Side-chain replacements in a nanobody directed at a Moraxella cuniculi DUF596 protein

The surface covered by the nanobody is formed by a helix, its flanking loops and a second, aspartate-rich stretch of the target, a DUF596 domain-containing protein from Moraxella cuniculi. All structures and outcomes described here are computed, and none has been confirmed by experiment.

Target sequence: MIQISDELKQEIYDSAKNLWFSALFDHISGYIPEISFEDQKTLFFQLTKDALDDGLIKFDVPYIEGVPFERRVWEAPTEEIIQYLKDSFPKEATDGLDDDVNLYFYISAPPVMWRQDDGSYYGS

Starting nanobody: QVQLQESGGGLVQAGGSLRLSCAASGNIFSIFRAGWYRQAPGKEREFVASIFYLGSTKYADSVKGRFTISRDNAKNTVYLQMNSLKPEDTAVYYCAVKVLLAGGGGMILLYWGQGTQVTVSS

A model of the two together, with the target as the first chain:
């Protein structure tokens, strides 16, 4: 568990809102430039879990081999979603500009949707 | 479609300076994050410097104090000012740019330059 102030946490969410999921990851190192890559990953999953628990974000259902593709909200428990995201994350990456990290966010990670003021969810 | 154009490399004597440029063109709302990497013969590619769109920068210890990364948002161009160059700085330098695409619904994509040779003679 990595501790950051509530103010920094909120700034990270506000800055990443309505961008692709990778923006959440990148804003961590952007606000904390000396953070190690391993700590960046830890904080990323911590913030993602908190955002799911708080209703700030939702995800589309990820593509699963052998299952027909659907663009619909992923209704799984938070812990199942977080475990998928962790398992899919490239194990050998050491840097946020790594090609495998880029592919993870572009292909493997399901699209994120951000909660709007009217309670609807916006996602690309 | 985004293209990167790198320039500014060459041959320089130790102690000299070079300025590398990486200009992005195409369907660009902004440069979200940019960096420079280098690869010397027989070695792994290594991080040199990066700049985040909010202004924070990071440098490898081996270049800190000698290299400065900067950007010109109006030109979608990232610069690496390399001062006090040493023979061990000899490498092919690659820019890497994460671009927030215009009209892409928040899409951020990574592009790599083709590389620019920097050779520092003793």
């Amino acid at each position: 568990m990595i501790q950051i102030s509530d103010e920094l946490k909120q700034e990270i969410y506000d800055s990443a809102k309505n961008l692709w999921f990778s923006a959440l990851f990148d804003h961590i190192s952007g606000y904390i430039p000396e953070i190690s890559f391993e700590d960046q990953k830890t904080l990323f999953f911590q913030l993602t879990k908190d955002a799911l628990d708080d209703g700030l974000i939702k995800f589309d259902v990820p593509y699963i081999e052998g299952v027909p593709f659907e663009r619909r909200v992923w209704e799984a428990p938070t812990e199942e979603i977080i475990q998928y995201l962790k398992d899919s994350f490239p194990k050998e990456a050491t840097d946020g500009l790594d090609d495998d990290v880029n592919l993870y966010f572009y292909i493997s990670a399901p699209p994120v949707m951000w909660r709007q003021d009217d309670g609807s969810y916006y996602g690309s | 479609q985004v293209q990167l154009q790198e320039s500014g490399g060459g041959l320089v004597q130790a102690g000299g300076s070079l300025r590398l440029s990486c200009a992005a063109s195409g369907n660009i709302f902004s440069i979200f994050r940019a960096g420079w990497y280098r690869q010397a013969p027989g070695k792994e590619r290594e991080f040199v410097a990066s700049i985040f769109y909010l202004g924070s920068t990071k440098y490898a210890d081996s270049v800190k104090g000698r290299f400065t990364i900067s950007r010109d948002n109006a030109k979608n161009t990232v610069y690496l000012q390399m001062n006090s160059l040493k023979p061990e700085d000899t490498a092919v330098y690659y820019c890497a740019v994460k671009v927030l695409l215009a009209g892409g619904g928040g899409m951020i994509l990574l592009y790599w330059g083709q590389g620019t040779q920097v050779t520092v003679s003793s």

Residues are numbered sequentially along each chain. Replacements always refer to the binder, and each variant is built on and compared with the running best, initially the starting nanobody.

1. R33K/S56I/G104I is predicted to reduce affinity sharply. In the starting binder, Arg33 of CDR1 hydrogen-bonds to target Ser29 and the Asp26 backbone, Ser56 of CDR2 bonds to the target's Gly30 backbone, and Gly104 of CDR3 grazes target Trp20. Isoleucine cannot reproduce the serine's hydroxyl bond, which may matter, but the variant has no reliable modelled position in which to separate the three effects.

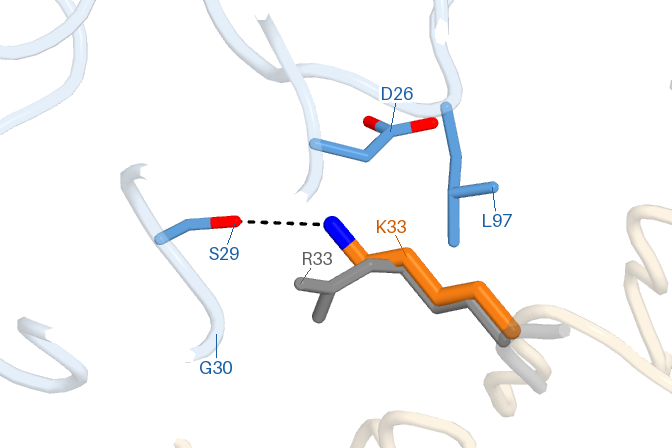
R33K beside target Asp26, Ser29, Gly30 and Leu97, with the old side chain in gray, the new one in orange and target residues in blue. Each close-up shows one of several predicted models, with close polar atoms joined by dashes; a bond that most other predictions lack is treated as absent in the text.

2. If F32Y/R33L is introduced, predicted binding improves. Binder Tyr32 stays against target Asp26 and His27, giving up Ala23 but adding a hydrogen bond to Asp26. Binder Leu33 loses the arginine's hydrogen bonds and keeps its contact with target Leu97, a natural partner for an aliphatic side chain. Either replacement could be responsible, and both enter the running best.

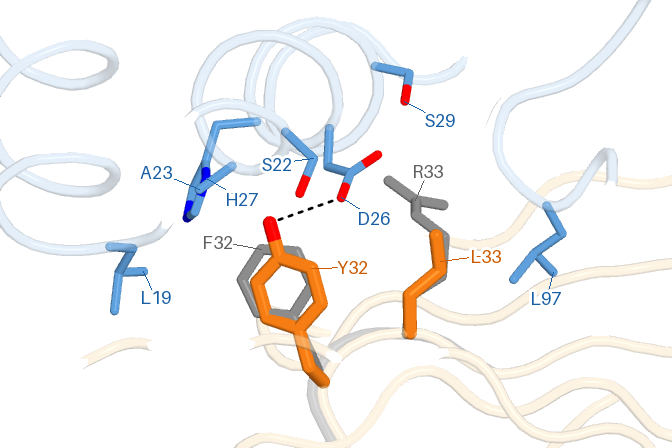
F32Y/R33L with target Ala23, Asp26, His27, Ser29 and Leu97.

3. For this binder, T57W/A96F/L110H is expected to hinder binding severely. Binder Thr57 and Ala96 only brush target Pro33 and Leu97, respectively, while binder Leu110 rests on target Asn102. The variant cannot be placed with confidence; two large rings replacing small residues may exceed the available room.

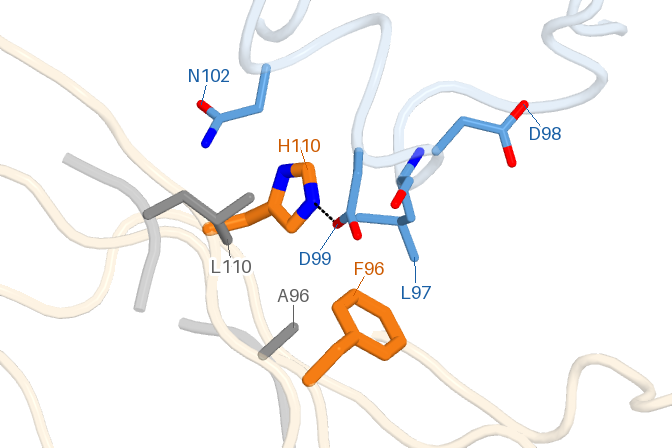
L110H and A96F near target Leu97, Asp98, Asp99 and Asn102.

4. The change Y32H/A102R/M107K loosens the modelled hold on the target. Binder His32 bonds to target His27 but loses the tyrosine's contacts with Asp26, and binder Tyr53 loses its own bond to His27. In CDR3, Lys107 lies against target Trp20 as methionine did, and position 102 makes no lasting contact in either form. The rearrangement around target His27 is one possible cost.

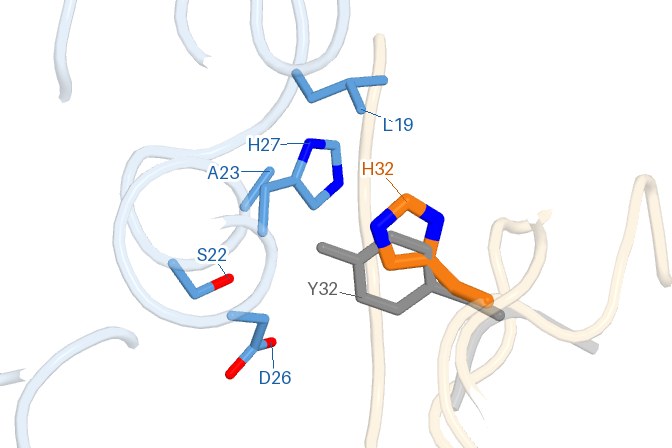
Y32H with target Ala23, Asp26 and His27.

5. G35V/S56F is predicted to be strongly affinity-reducing. Binder Gly35 lies at the fringe of target Leu97, and Ser56 sits against target Pro33 while bonding to the Gly30 backbone. No dependable complex emerges. As in variant 1, a larger hydrophobic residue displaces the serine, suggesting a need for something small and polar, although the valine could also be at fault.

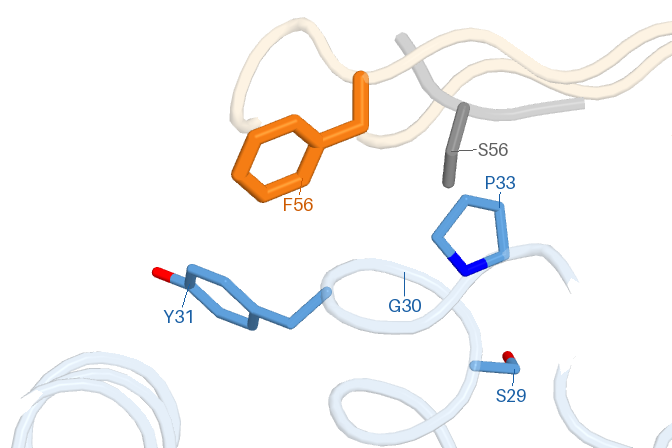
S56F beside target Ser29, Gly30, Tyr31 and Pro33.

6. With M107P/I108F, the predicted verdict is a large impairment. Binder Pro107 still meets target Trp20 and adds target Tyr106, while binder Phe108 keeps Ala23 and exchanges Leu19 for Trp20. However, the backbone hydrogen bond between binder Gly106 and target Trp20 disappears. Proline restricts backbone geometry and may pull this part of CDR3 out of alignment.

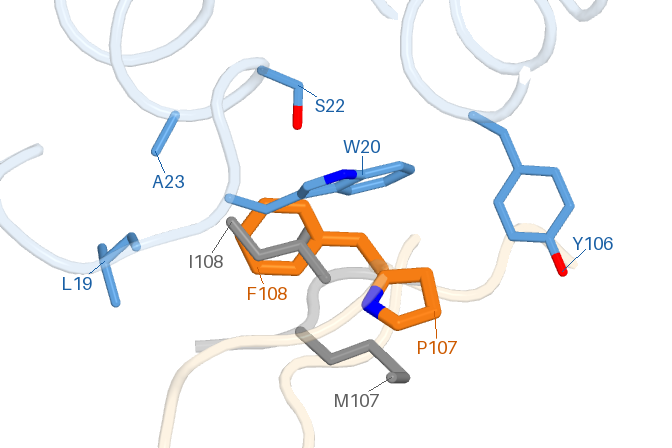
I108F/M107P with target Leu19, Trp20, Ala23 and Tyr106.

7. F52Y/L110F is expected to hinder binding greatly. Binder Phe52 in CDR2 lies across target Asp26, His27 and Gly30, and binder Leu110 touches target Asn102. Both replacements add bulk at occupied sites, so crowding is plausible, but the modelled arrangement is too uncertain to show it.

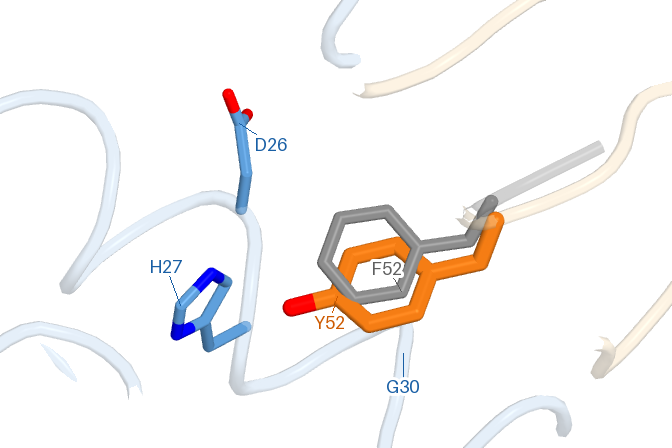
F52Y beside target Asp26, His27 and Gly30.

8. Y53S/K58R/G106N gives a looser predicted hold. Binder Arg58 forms a salt bridge with target Asp95, where lysine had only skimmed Pro33. Binder Asn106 keeps the backbone bond to target Trp20 and adds further contacts with Trp20, Leu19 and Ser124. Against these gains, binder Ser53 loses the tyrosine's hydrogen bond and packing with target His27, and framework Tyr37 shifts its bond from target Asp95 to Asp98. Removal of the ring at 53 may outweigh the additions.

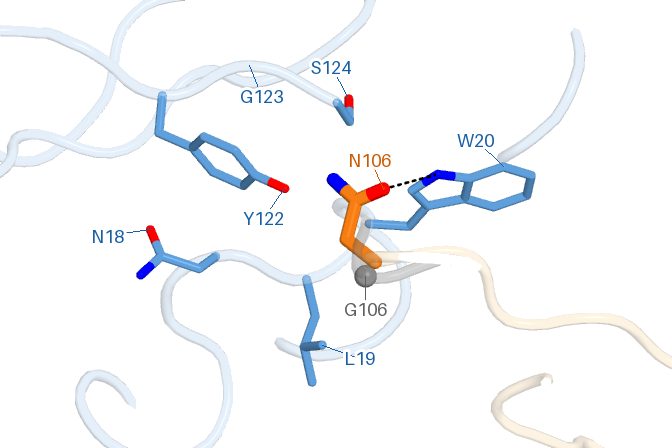
G106N with target Leu19, Trp20 and Ser124.

9. S50R/F52M/L110I is predicted to lower affinity substantially. The replacements put a long cation at binder position 50, previously just within reach of target Leu97, remove the ring covering target Asp26, His27 and Gly30, and reshape the leucine against target Asn102. With no trustworthy complex, the cause is unresolved, though every replacement of binder Leu110 has accompanied such a result.

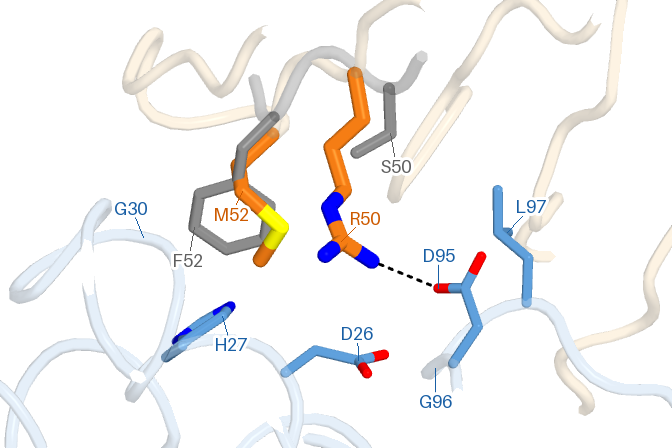
F52M and S50R near target Asp26, His27, Gly30, Asp95 and Leu97.

10. If M107P/I108L is introduced, predicted binding is greatly impaired. Binder Leu108 retains target Ala23 but not Leu19, and Pro107 remains against target Trp20. The backbone bond from binder Gly106 to Trp20 is again lost. Its loss alongside two different residues at 108 points toward the proline, without isolating it.

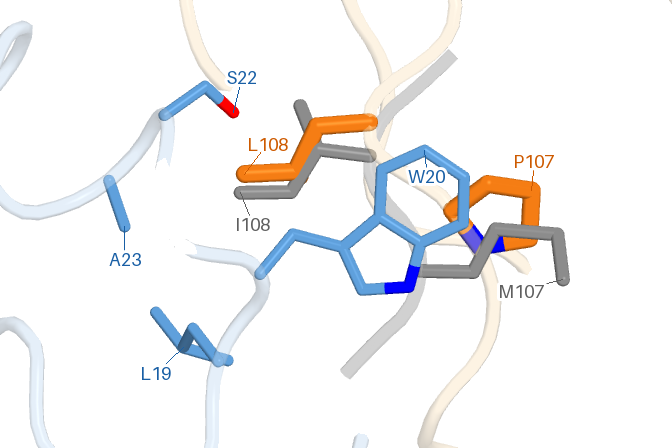
I108L/M107P with target Leu19, Trp20 and Ala23.

11. For this binder, Y32L/I108P is expected to hinder binding markedly. Leucine cannot supply the hydrogen bond from binder Tyr32 to target Asp26, and proline constrains CDR3 where Ile108 covered target Leu19 and Ala23. Either might disturb the fit, but the variant finds no convincing position on the target.

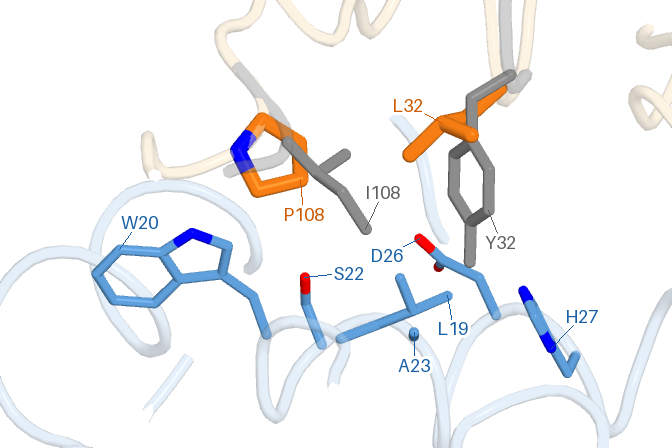
I108P and Y32L near target Leu19, Ala23, Asp26 and His27.

12. The change F52H/K58R/M107R tightens the modelled hold. Binder His52 remains against target His27 and Gly30 and adds hydrogen bonds to His27 and the Asp26 backbone. Binder Arg58, in place of a largely idle lysine, pairs with target Asp95, bonds to Gln40 and the Ile35 backbone, and leans on Phe37. Binder Arg107 keeps the contact with target Trp20, while Tyr32 lets go of target Asp26. The richer polar network probably helps, although Arg58 also appeared in the weaker variant 8. All three replacements are carried forward.

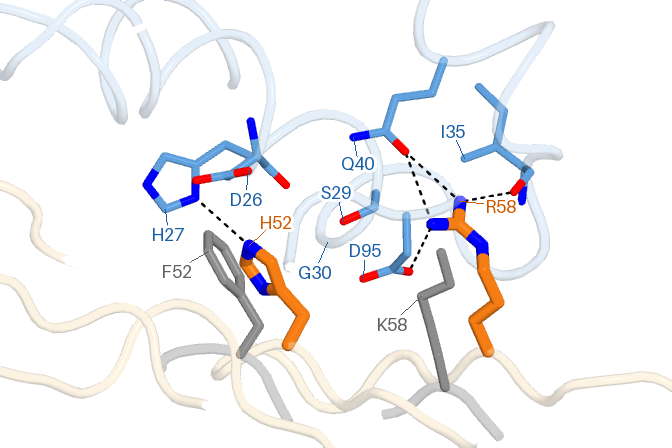
F52H and K58R with target Asp26, His27, Gly30, Ile35, Gln40 and Asp95.

13. R58K/R107E is predicted to be strongly affinity-reducing. Binder Lys58 preserves the salt bridge to target Asp95 and bonds to the Thr94 backbone, but loses Ile35, Phe37 and Gln40. Its single amino group apparently cannot span the partners reached by arginine's broad guanidinium. Binder Glu107 still touches target Trp20, though its negative charge near an acidic target may also contribute.

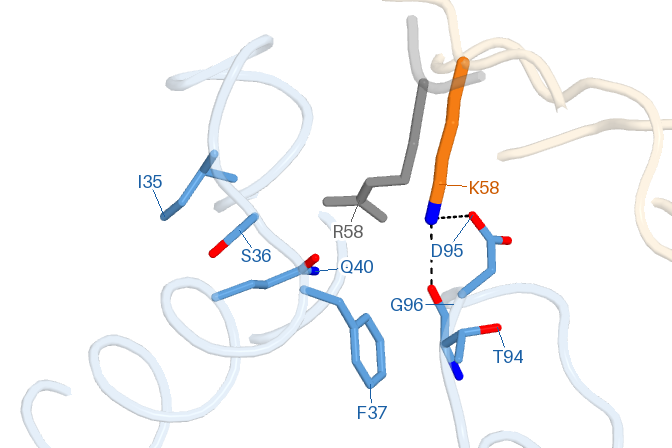
R58K with target Ile35, Phe37, Gln40, Thr94 and Asp95.

14. With Y32E/L33I, the predicted verdict is improvement. Binder Glu32 trades the tyrosine's packing against target Leu19 and His27 for a hydrogen bond to His27. Binder Ile33 keeps target Gly96 and Leu97 and also reaches Asp26, while His52 turns from the helix residues it had engaged toward target Ser29. The branched isoleucine may fit better between helix and loop, but its share cannot be separated from the glutamate's. Both join the running best.

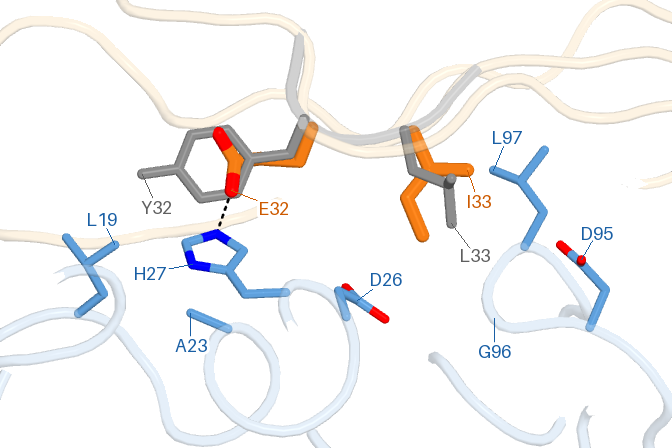
L33I/Y32E with target Leu19, Asp26, His27, Gly96 and Leu97.

15. Y53Q/R58Q is expected to hinder binding considerably. Binder Tyr53 had covered target His27, Gly30 and Tyr31, whereas glutamine scarcely reaches His27. Binder Gln58, shorter and uncharged, loses the salt bridge to target Asp95 and the rest of the arginine's network, keeping only a faint contact with Ile35. Framework Tyr37 also loses its bonds to target Asp98, bonding to Asp95 instead. Both replacements plausibly contribute.

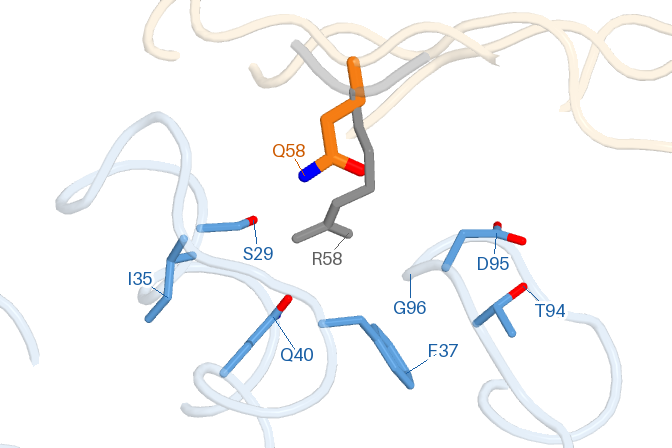
R58Q near target Ile35, Phe37, Gln40 and Asp95.

16. I33R/H52F/R58K leaves a much looser predicted hold. It removes binder Ile33 from target Asp26, Gly96 and Leu97, the bonds of His52 to target Ser29 and Asp95, and the Arg58 network. No credible complex is obtained, even though all three incoming residues occur in the starting nanobody. Their effect may depend on the Glu32 and Arg107 now present, but the contacts offer no explanation.

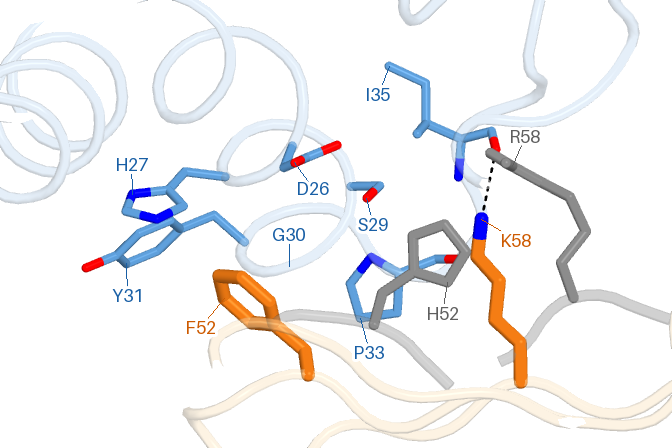
R58K and H52F near target Asp26, His27, Ser29, Gly30 and Ile35.

The best design overall is variant 14, which differs from the start by F32E/R33I/F52H/K58R/M107R. It has a confidently modelled interface and is predicted to bind far better than the starting nanobody.

Final sequence: QVQLQESGGGLVQAGGSLRLSCAASGNIFSIEIAGWYRQAPGKEREFVASIHYLGSTRYADSVKGRFTISRDNAKNTVYLQMNSLKPEDTAVYYCAVKVLLAGGGGRILLYWGQGTQVTVSS

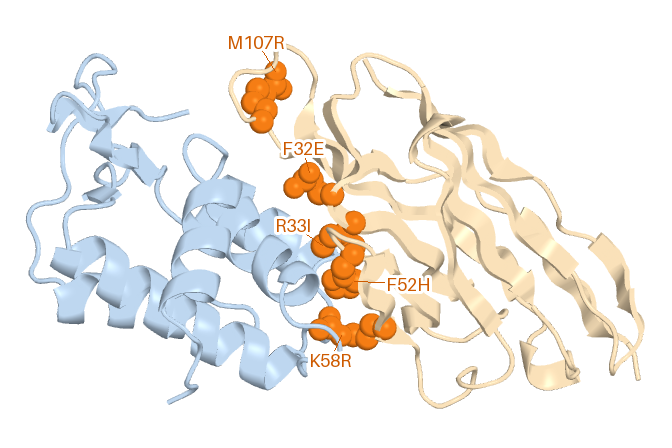
The final complex, with the target in pale blue, the binder in pale orange and side chains that differ from the start as orange spheres.

The predictions favor a binder that engages both the target's helix and its acidic loop, although no replacement was examined alone. On the helix, they favor a hydrogen-bonding partner for target His27, such as binder Glu32, the ring of binder Tyr53 over His27, Gly30 and Tyr31, and a small polar residue at binder position 56. Toward the loop, they favor an aliphatic residue at 33 against target Leu97, histidine at 52 between target Ser29 and Asp95, and arginine at 58 linking target Asp95 with Ile35, Phe37 and Gln40. Framework Tyr37 and binder Lys98, both unaltered throughout, engage target Asp98 and Asp26, respectively.

In CDR3, the predictions favor keeping the backbone bond from position 106 to target Trp20, methionine or arginine at 107, Ile108 against target Ala23 and Leu110 against target Asn102. They argue against proline at 107 or 108, loss of the ring at 53, exchange of Arg58 for lysine or glutamine, and added bulk at binder positions 35, 50, 56 and 96.